Mutating a minibinder against conjugal transfer protein TraD

The target is the bacterial conjugal transfer protein TraD, possibly just one domain of it: MMHKFELTSRTARKARTRSLIQIGSLAAKSGLLETFGIILGEDLQKSPQMKEPAAALFKGFLVLEKMARSEDVLSLWARHGLAELRKKVT

The starting design is a 72-residue minibinder with three helices: SLSPALRERLKDPEKRRAAMRALRNNQKDVREYYRDEMPETSSPEEKRDLRETVENIMEAMERQLRAARAFE

In silico complex, binder last:
Amino acid sequence: MMHKFELTSRTARKARTRSLIQIGSLAAKSGLLETFGIILGEDLQKSPQMKEPAAALFKGFLVLEKMARSEDVLSLWARHGLAELRKKVT
Amino acid sequence: SLSPALRERLKDPEKRRAAMRALRNNQKDVREYYRDEMPETSSPEEKRDLRETVENIMEAMERQLRAARAFE
């Protein structure tokens, strides 16, 4: 059994990163990563081939943020997104 | 669909093999993450959510591997 201090610190690190991984999972499910040319397994900051794809993705996030400031857009997207998430992949 | 730049990259056998290797290595890392996280996930609802999260990531990597194999 790991030392209590080490287990608690490890659990806290995992909790802090969990939601970031879940956001990545949504991006992966949507097909967005292929569209932007991102290979899952390559470092987005260090790989020369990923610099432009990652920059394009970030610009896309800035556009999404501006659109989502509207309460009407966010509510509509939540309803449609829930429907999409219920679909099963064969 | 794949970006034009990625399509060109996958036409080169050496670059294609490197991309596929990176994908397979990451699949291994994601499987280890799931193995390590599942015992510490207590509720049935949270277990289901973790499984779905990991499945989405794994399926995306499988799609990318299939796309790369189409250039072989």
């Amino acid at each position: 059994m790991m030392h209590k201090f080490e287990l608690t610190s490890r659990t806290a690190r995992k909790a802090r990163t969990r939601s970031l991984i879940q956001i990545g999972s949504l991006a992966a499910k949507s097909g967005l990563l292929e569209t932007f040319g991102i290979i899952l397994g390559e470092d987005l900051q260090k790989s020369p081939q990923m610099k432009e794809p990652a920059a394009a993705l970030f610009k896309g996030f800035l556009v999404l943020e501006k659109m989502a400031r509207s309460e009407d857009v966010l509510s509509l997207w939540a309803r449609h997104g829930l429907a999409e998430l219920r679909k099963k992949v064969t | 669909s794949l970006s034009p730049a990625l399509r060109e990259r996958l036409k080169d056998p050496e670059k294609r093999r490197a991309a596929m290797r990176a994908l397979r290595n990451n699949q291994k890392d994601v499987r280890e993450y799931y193995r390590d996280e599942m015992p510490e996930t207590s509720s049935p609802e949270e277990k289901r959510d973790l499984r779905e999260t990991v499945e989405n990531i794994m399926e995306a990597m499988e799609r990318q591997l299939r796309a790369a194999r189409a250039f072989e």

Nothing here is measured in a lab: the structures are predictions, and every effect is judged by computation.

Binder helix 3 lies along a target helix, with T53, N56, I57 and A60 covering target I21 to K29. Further along, binder R63 forms a salt bridge with target E34, and binder Q64 hydrogen-bonds to the backbone of target I38 and L40. Helix 2 sets A22, L23 and N26 against the target loop at I39 to G41 and Y33 against target I21, while its E37 and E40 pair with target R18 and K14. Near the binder's N-terminus, S3 makes a backbone hydrogen bond with target E34, and R9 pairs with target E42. All mutations below are in the binder.

1. If L23F is made, binding to the target is likely to be poorer. Binder L23, in helix 2, rests against target I39 and L40. Phenylalanine is also hydrophobic, but its rigid ring may be too bulky here. The variant has no reliable pose to check this against, and the starting design stays.

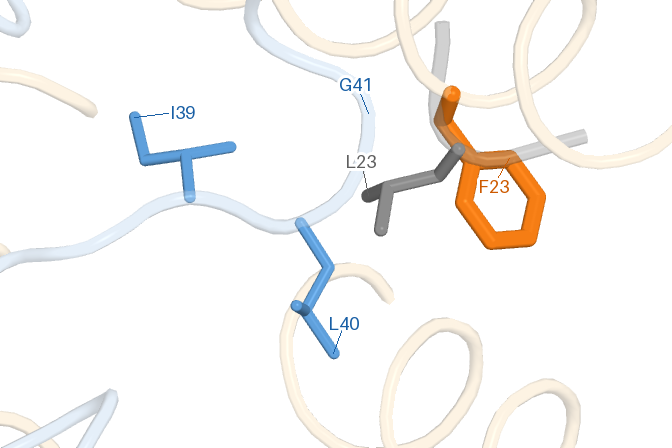
L23F beside target I39, L40 and G41, with the old side chain gray, the new one orange and target residues blue. In every panel, a dashed line is a polar contact in that particular model; the description keeps to bonds found in a majority of the models.

2. In simulations of the complex, the L10F, T41L variant is predicted to bind about as favorably as the starting design. Binder L10, in helix 1, has no consistent target contact, and the binder's loop residue T41 only grazes target R18, which may be why they matter little. The new pose is uncertain, and neither mutation is kept.

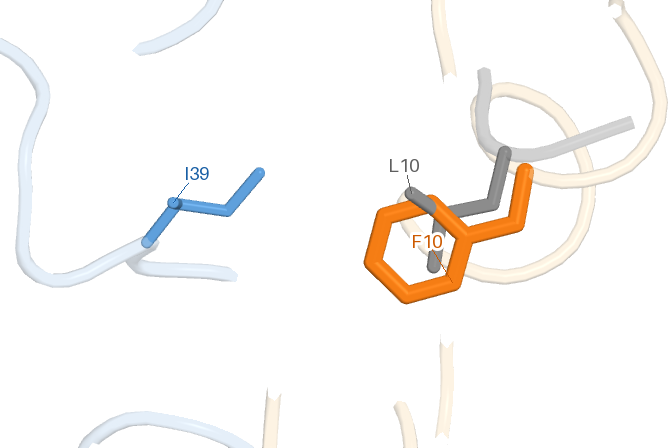
L10F, shown with target I39.

3. The sequence containing K15R and N26L is predicted to bind more loosely. Both sites are in binder helix 2, where K15 makes no lasting contact and N26 lies against target L40 and G41. One mutation preserves a charge and the other removes a polar amide. With no dependable pose, the loss goes unexplained, and both are dropped.

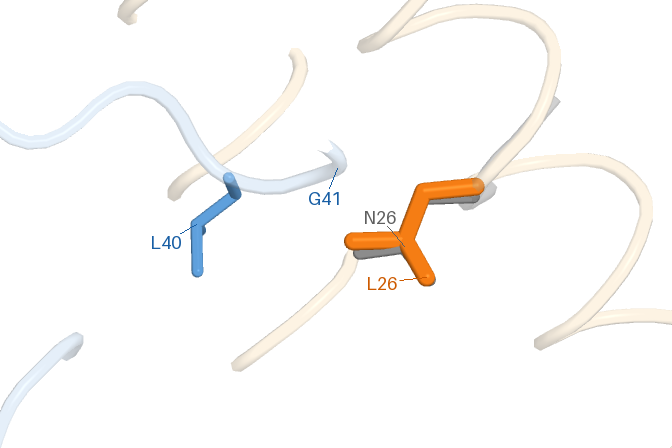
N26L beside target L40 and G41.

4. If S3P and N26F are made, binding is likely to be better. Binder P3 gives up the serine's backbone hydrogen bond and sits against target E34 and T35. Binder F26 covers target L40 and G41, where the lack of a glycine side chain plausibly leaves room for a flat ring. The binder's N-terminal contacts also shift: L2 leaves target E34, L6 moves there from target G37 and I39, and R9 gains hydrogen bonds to the backbone of target G37 and Q49. The mutations share the credit, and this becomes the best design so far.

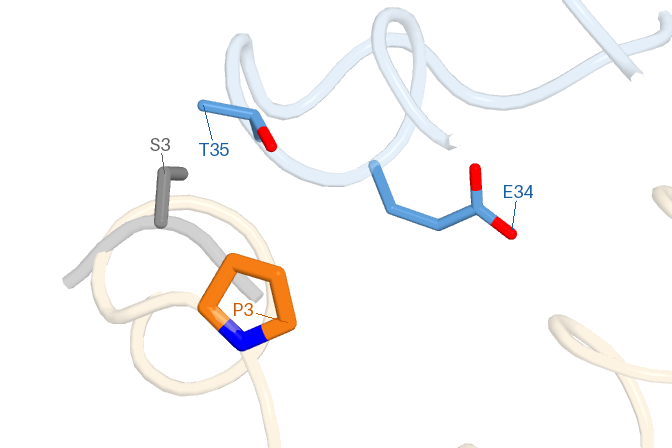
S3P beside target E34 and T35, with the old binder laid onto the new pose.

5. In simulations, the T53F, Q64L variant is expected to bind far less favorably than the best design so far. In helix 3, binder T53 fits against target I21, Q22 and S25, where a ring could be crowded. Leucine cannot reproduce the side-chain hydrogen bonds from binder Q64 to the backbone of target I38 and L40. Either could account for the loss, but no trustworthy pose emerges. Both are discarded.

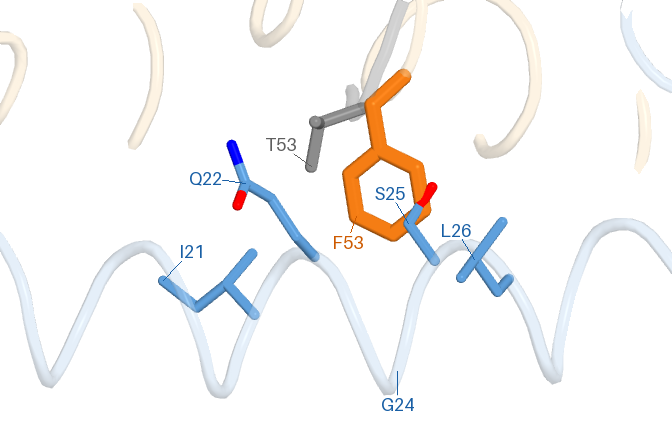
T53F near target I21, Q22 and S25, with the variant laid onto the earlier design's pose.

6. The sequence containing R9I and T41L is predicted to bind more tightly. Binder R9, in helix 1, hydrogen-bonds to the backbone of target G37 and Q49 and touches target I39 and M50. Isoleucine loses those bonds and lies against target G37 and I39, where a compact hydrophobic group may suit better than a long, flexible charge. Binder L41 just brushes target R18, whereas T41 has no stable contact. The contacts point toward R9I, though it is not tested alone. Both carry forward.

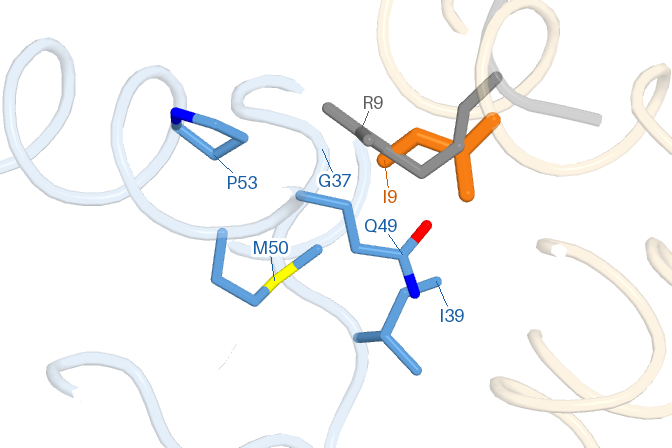
R9I among target G37, I39, Q49 and M50.

7. If F26I is made, binding is likely to be much poorer. The binder's ring over target L40 and G41 gives way to a β-branched side chain, and the complex no longer takes a reliable pose. Hydrophobicity alone seems insufficient here: isoleucine probably cannot cover the loop as a flat ring does. F26 stays.

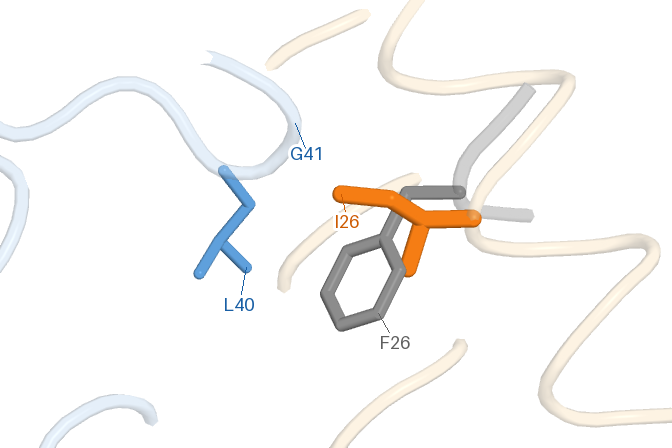
F26I beside target L40 and G41.

8. In simulations, the I57Y variant is predicted to bind more favorably than the best design so far. Binder I57, in helix 3, touches only target S25. Tyrosine reaches target I21, G24, S25 and L40 and hydrogen-bonds to the backbone of I21 and S25. It appears to fill the space over G24, bridging the target's helix and loop. That seems to outweigh what binder T53 gives up: its contacts with target I21 and Q22 and its backbone hydrogen bond to S25. I57Y is kept.

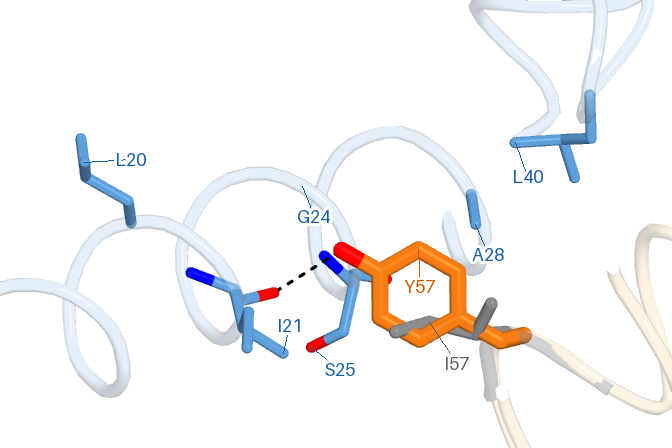
I57Y among target I21, G24, S25 and L40.

9. The sequence containing A18S and Y57I is predicted to bind more loosely. Binder A18, in helix 2, hardly reaches target E42 and Q49, while serine hydrogen-bonds to E42. Binder I57 again touches only target S25, and binder T53 and N56 regain hydrogen bonds to that residue. These polar gains apparently cannot replace the tyrosine, consistent with variant 8. Neither mutation is kept.

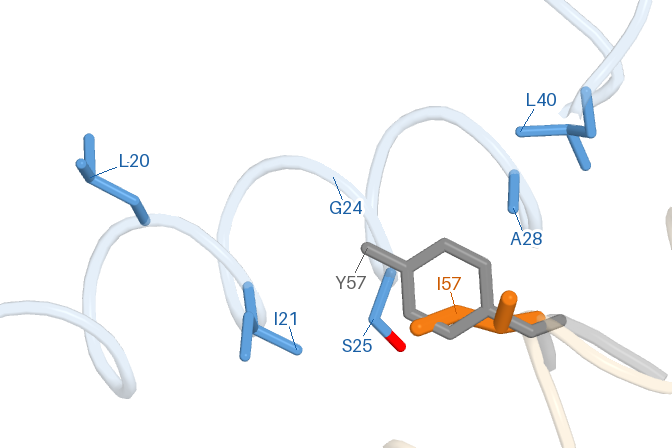
Y57I among target I21, G24, S25 and L40.

10. If F26L and T53A are made, binding is likely to be poorer. Binder L26 still meets target L40 and G41, but with a smaller side chain, and binder Y57 loses its contact with L40. Binder T53 rests on target S25, whereas alanine only skims I21 and S25. Thinner packing at either site could be responsible, and both mutations are dropped.

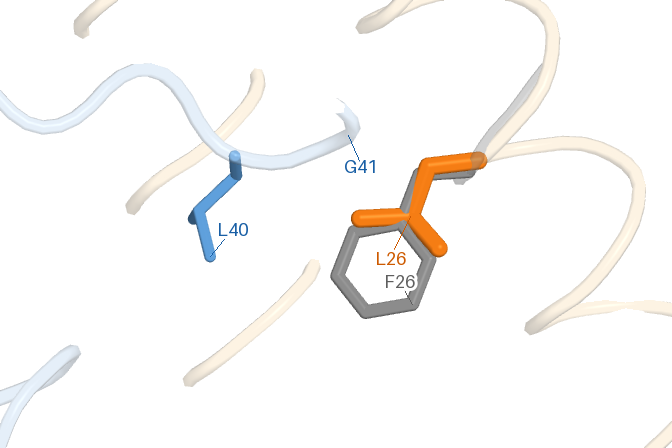
F26L beside target L40 and G41.

11. In simulations, the A5F, L23Q variant is predicted to bind far less favorably. Binder A5, in helix 1, lightly touches target T35 to G37, while phenylalanine reaches target F36, E52 and P53. Binder Q23 keeps target I39 but loses L40. Among other shifts, binder L6 gains target I39, and binder I9 trades target G37 for Q49. A polar amide on the hydrophobic I39 and L40 patch is a plausible cause, though the new ring may also displace helix 1. Neither is kept.

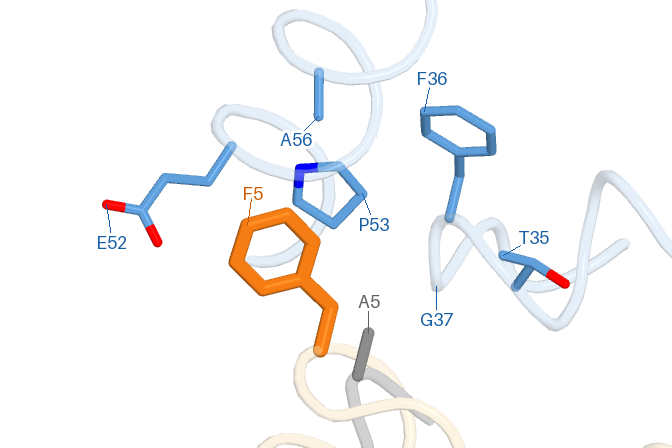
A5F near target F36, G37, E52 and P53.

12. The sequence containing L23E and Y33F is predicted to bind much more loosely, and its pose is unresolved. Glutamate brings a charge to where binder L23 meets target I39 and L40. Binder Y33, which lies against target I21, loses only its hydroxyl. L23E looks the costlier mutation, given the other losses involving this position, but the pair is not separated. Both are discarded.

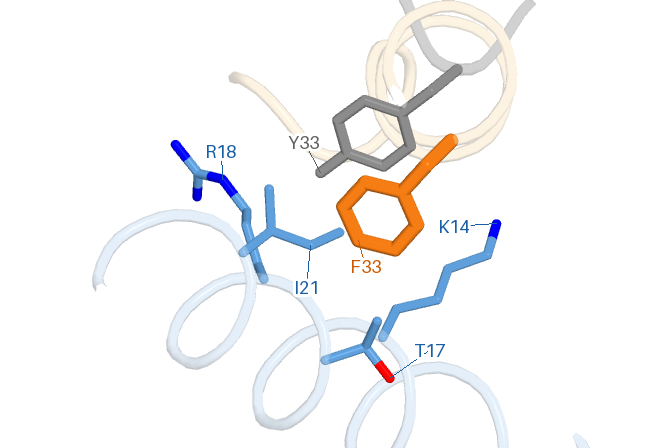
Y33F near target K14, T17, R18 and I21, with the variant laid onto the earlier design's pose.

13. If P3S and F26L are made, binding is likely to be poorer. Binder S3 hydrogen-bonds to the backbone of target E34 and keeps the proline's contact with T35, and binder N56 gains a hydrogen bond to target S25. Binder L26 stays on target L40 and G41, but binder Y57 loses L40, as in variant 10. The repeat suggests that F26 helps seat the tyrosine, although P3S may contribute to the loss. P3 and F26 stay.

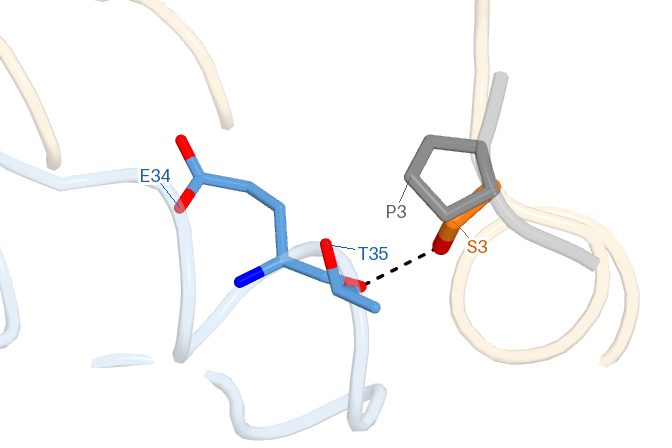
P3S beside target E34 and T35.

14. In simulations, the A19Y, Y57V variant is expected to bind far less favorably and finds no convincing pose. Binder A19, in helix 2, sits against target I39, probably with little room for a ring. Valine at binder position 57 is too short to span target I21 to L40 and has no hydroxyl for hydrogen bonding. Both could hurt, and neither is kept.

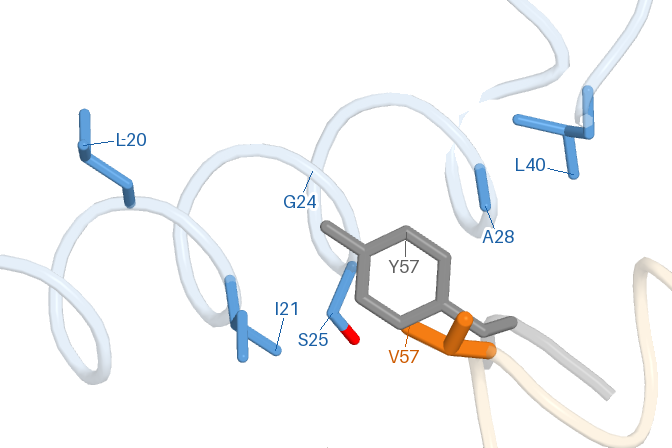
Y57V among target I21, G24, S25 and L40.

15. The sequence containing A5W and Q64V is predicted to bind much more loosely. Tryptophan adds bulk where binder A5 just meets target T35 to G37. Valine removes the amide that ties binder Q64 to the backbone of target I38 and L40. The losses echo variants 11 and 5, but the pose is too uncertain to assign a cause. Both are dropped.

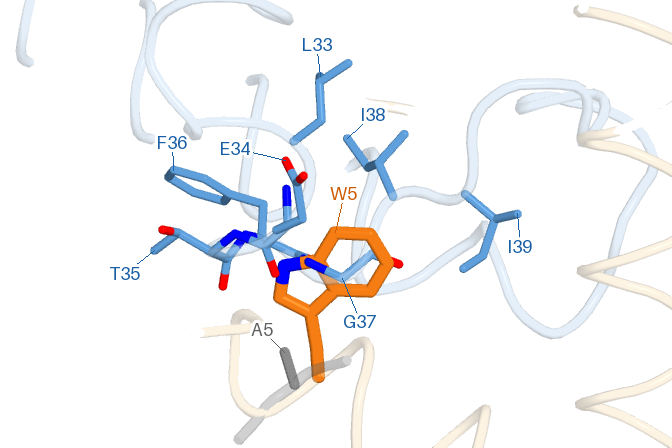
A5W near target T35, F36 and G37, with the variant laid onto the earlier design's pose.

16. If A19T and Y33R are made, binding is likely to be much poorer. Binder T19 keeps the alanine's contact with target I39. Binder R33 only grazes target T17 and I21, giving up the tyrosine's firmer contact with I21. Its charge may be unwelcome near target K14 and R18, and β-branched threonine may strain helix 2. The contacts change little for so large a loss. Neither mutation is kept.

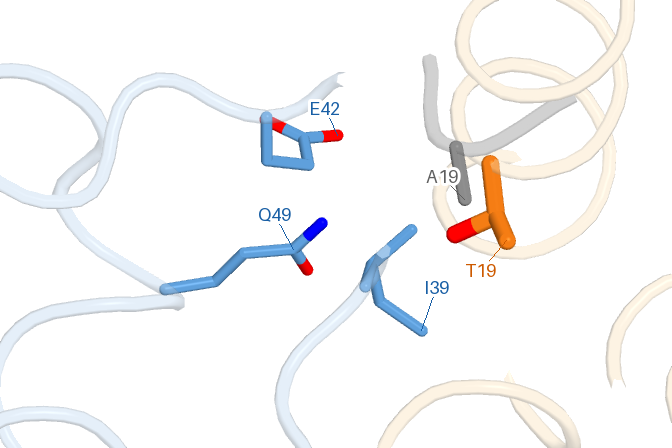
A19T near target I39, E42 and Q49.

17. In simulations, the A19K, E46T variant is predicted to bind far less favorably, with no reliable pose. Lysine puts a long, charged side chain where binder A19 meets target I39. Binder E46, in helix 3, has no regular target contact, though threonine could weaken that helix. Crowding at position 19 would fit variants 14 and 16 too, but each carries another mutation. Both are discarded.

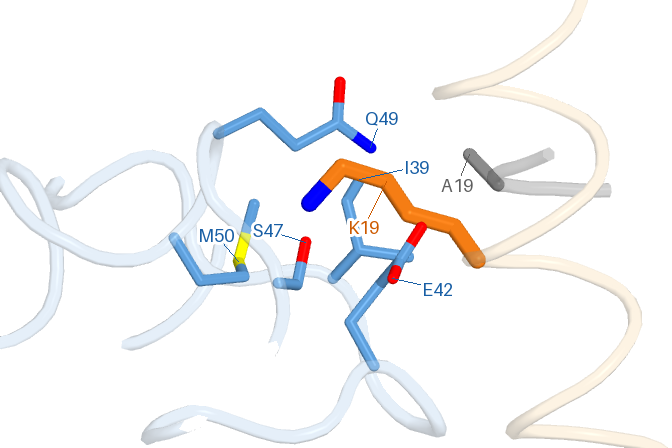
A19K near target I39, E42 and Q49, with the variant laid onto the earlier design's pose.

The best design overall is variant 8, which carries S3P, R9I, N26F, T41L and I57Y. Its interface is modelled with confidence, and it is predicted to bind far better than the starting design: SLPPALREILKDPEKRRAAMRALRNFQKDVREYYRDEMPELSSPEEKRDLRETVENYMEAMERQLRAARAFE

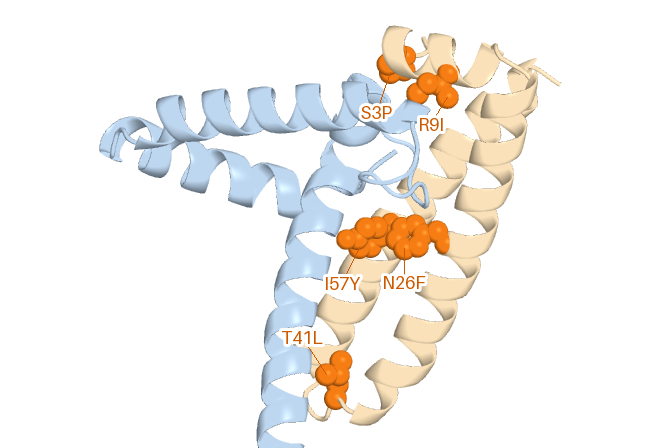
The final complex, with the target pale blue, the binder pale orange and side chains that differ from the start as orange spheres.

Against TraD, the predictions favor a binder that covers both the target helix from I21 to K29 and the loop from G37 to G41. The clearest preferences are for aromatic rings over target glycines: binder Y57 at G24, where it also hydrogen-bonds to the target backbone, and binder F26 at L40 and G41. Smaller aliphatic replacements fare worse at both. Binder L23 suits target I39 and L40, and phenylalanine there lowers predicted binding.

Evidence from paired mutations is less certain. It favors a small residue at binder position 19 against target I39, Y33 against target I21, T53 against target S25, and Q64 to hydrogen-bond with the loop backbone. P3 beside target E34 and T35 and I9 beside target G37 each arrive with a predicted gain. Binder R63 pairs with target E34 in both the starting and final designs but is never varied. The predictions argue against polar or charged side chains at binder position 23, extra bulk at 5 and 19, and giving up either central ring for peripheral hydrogen bonds.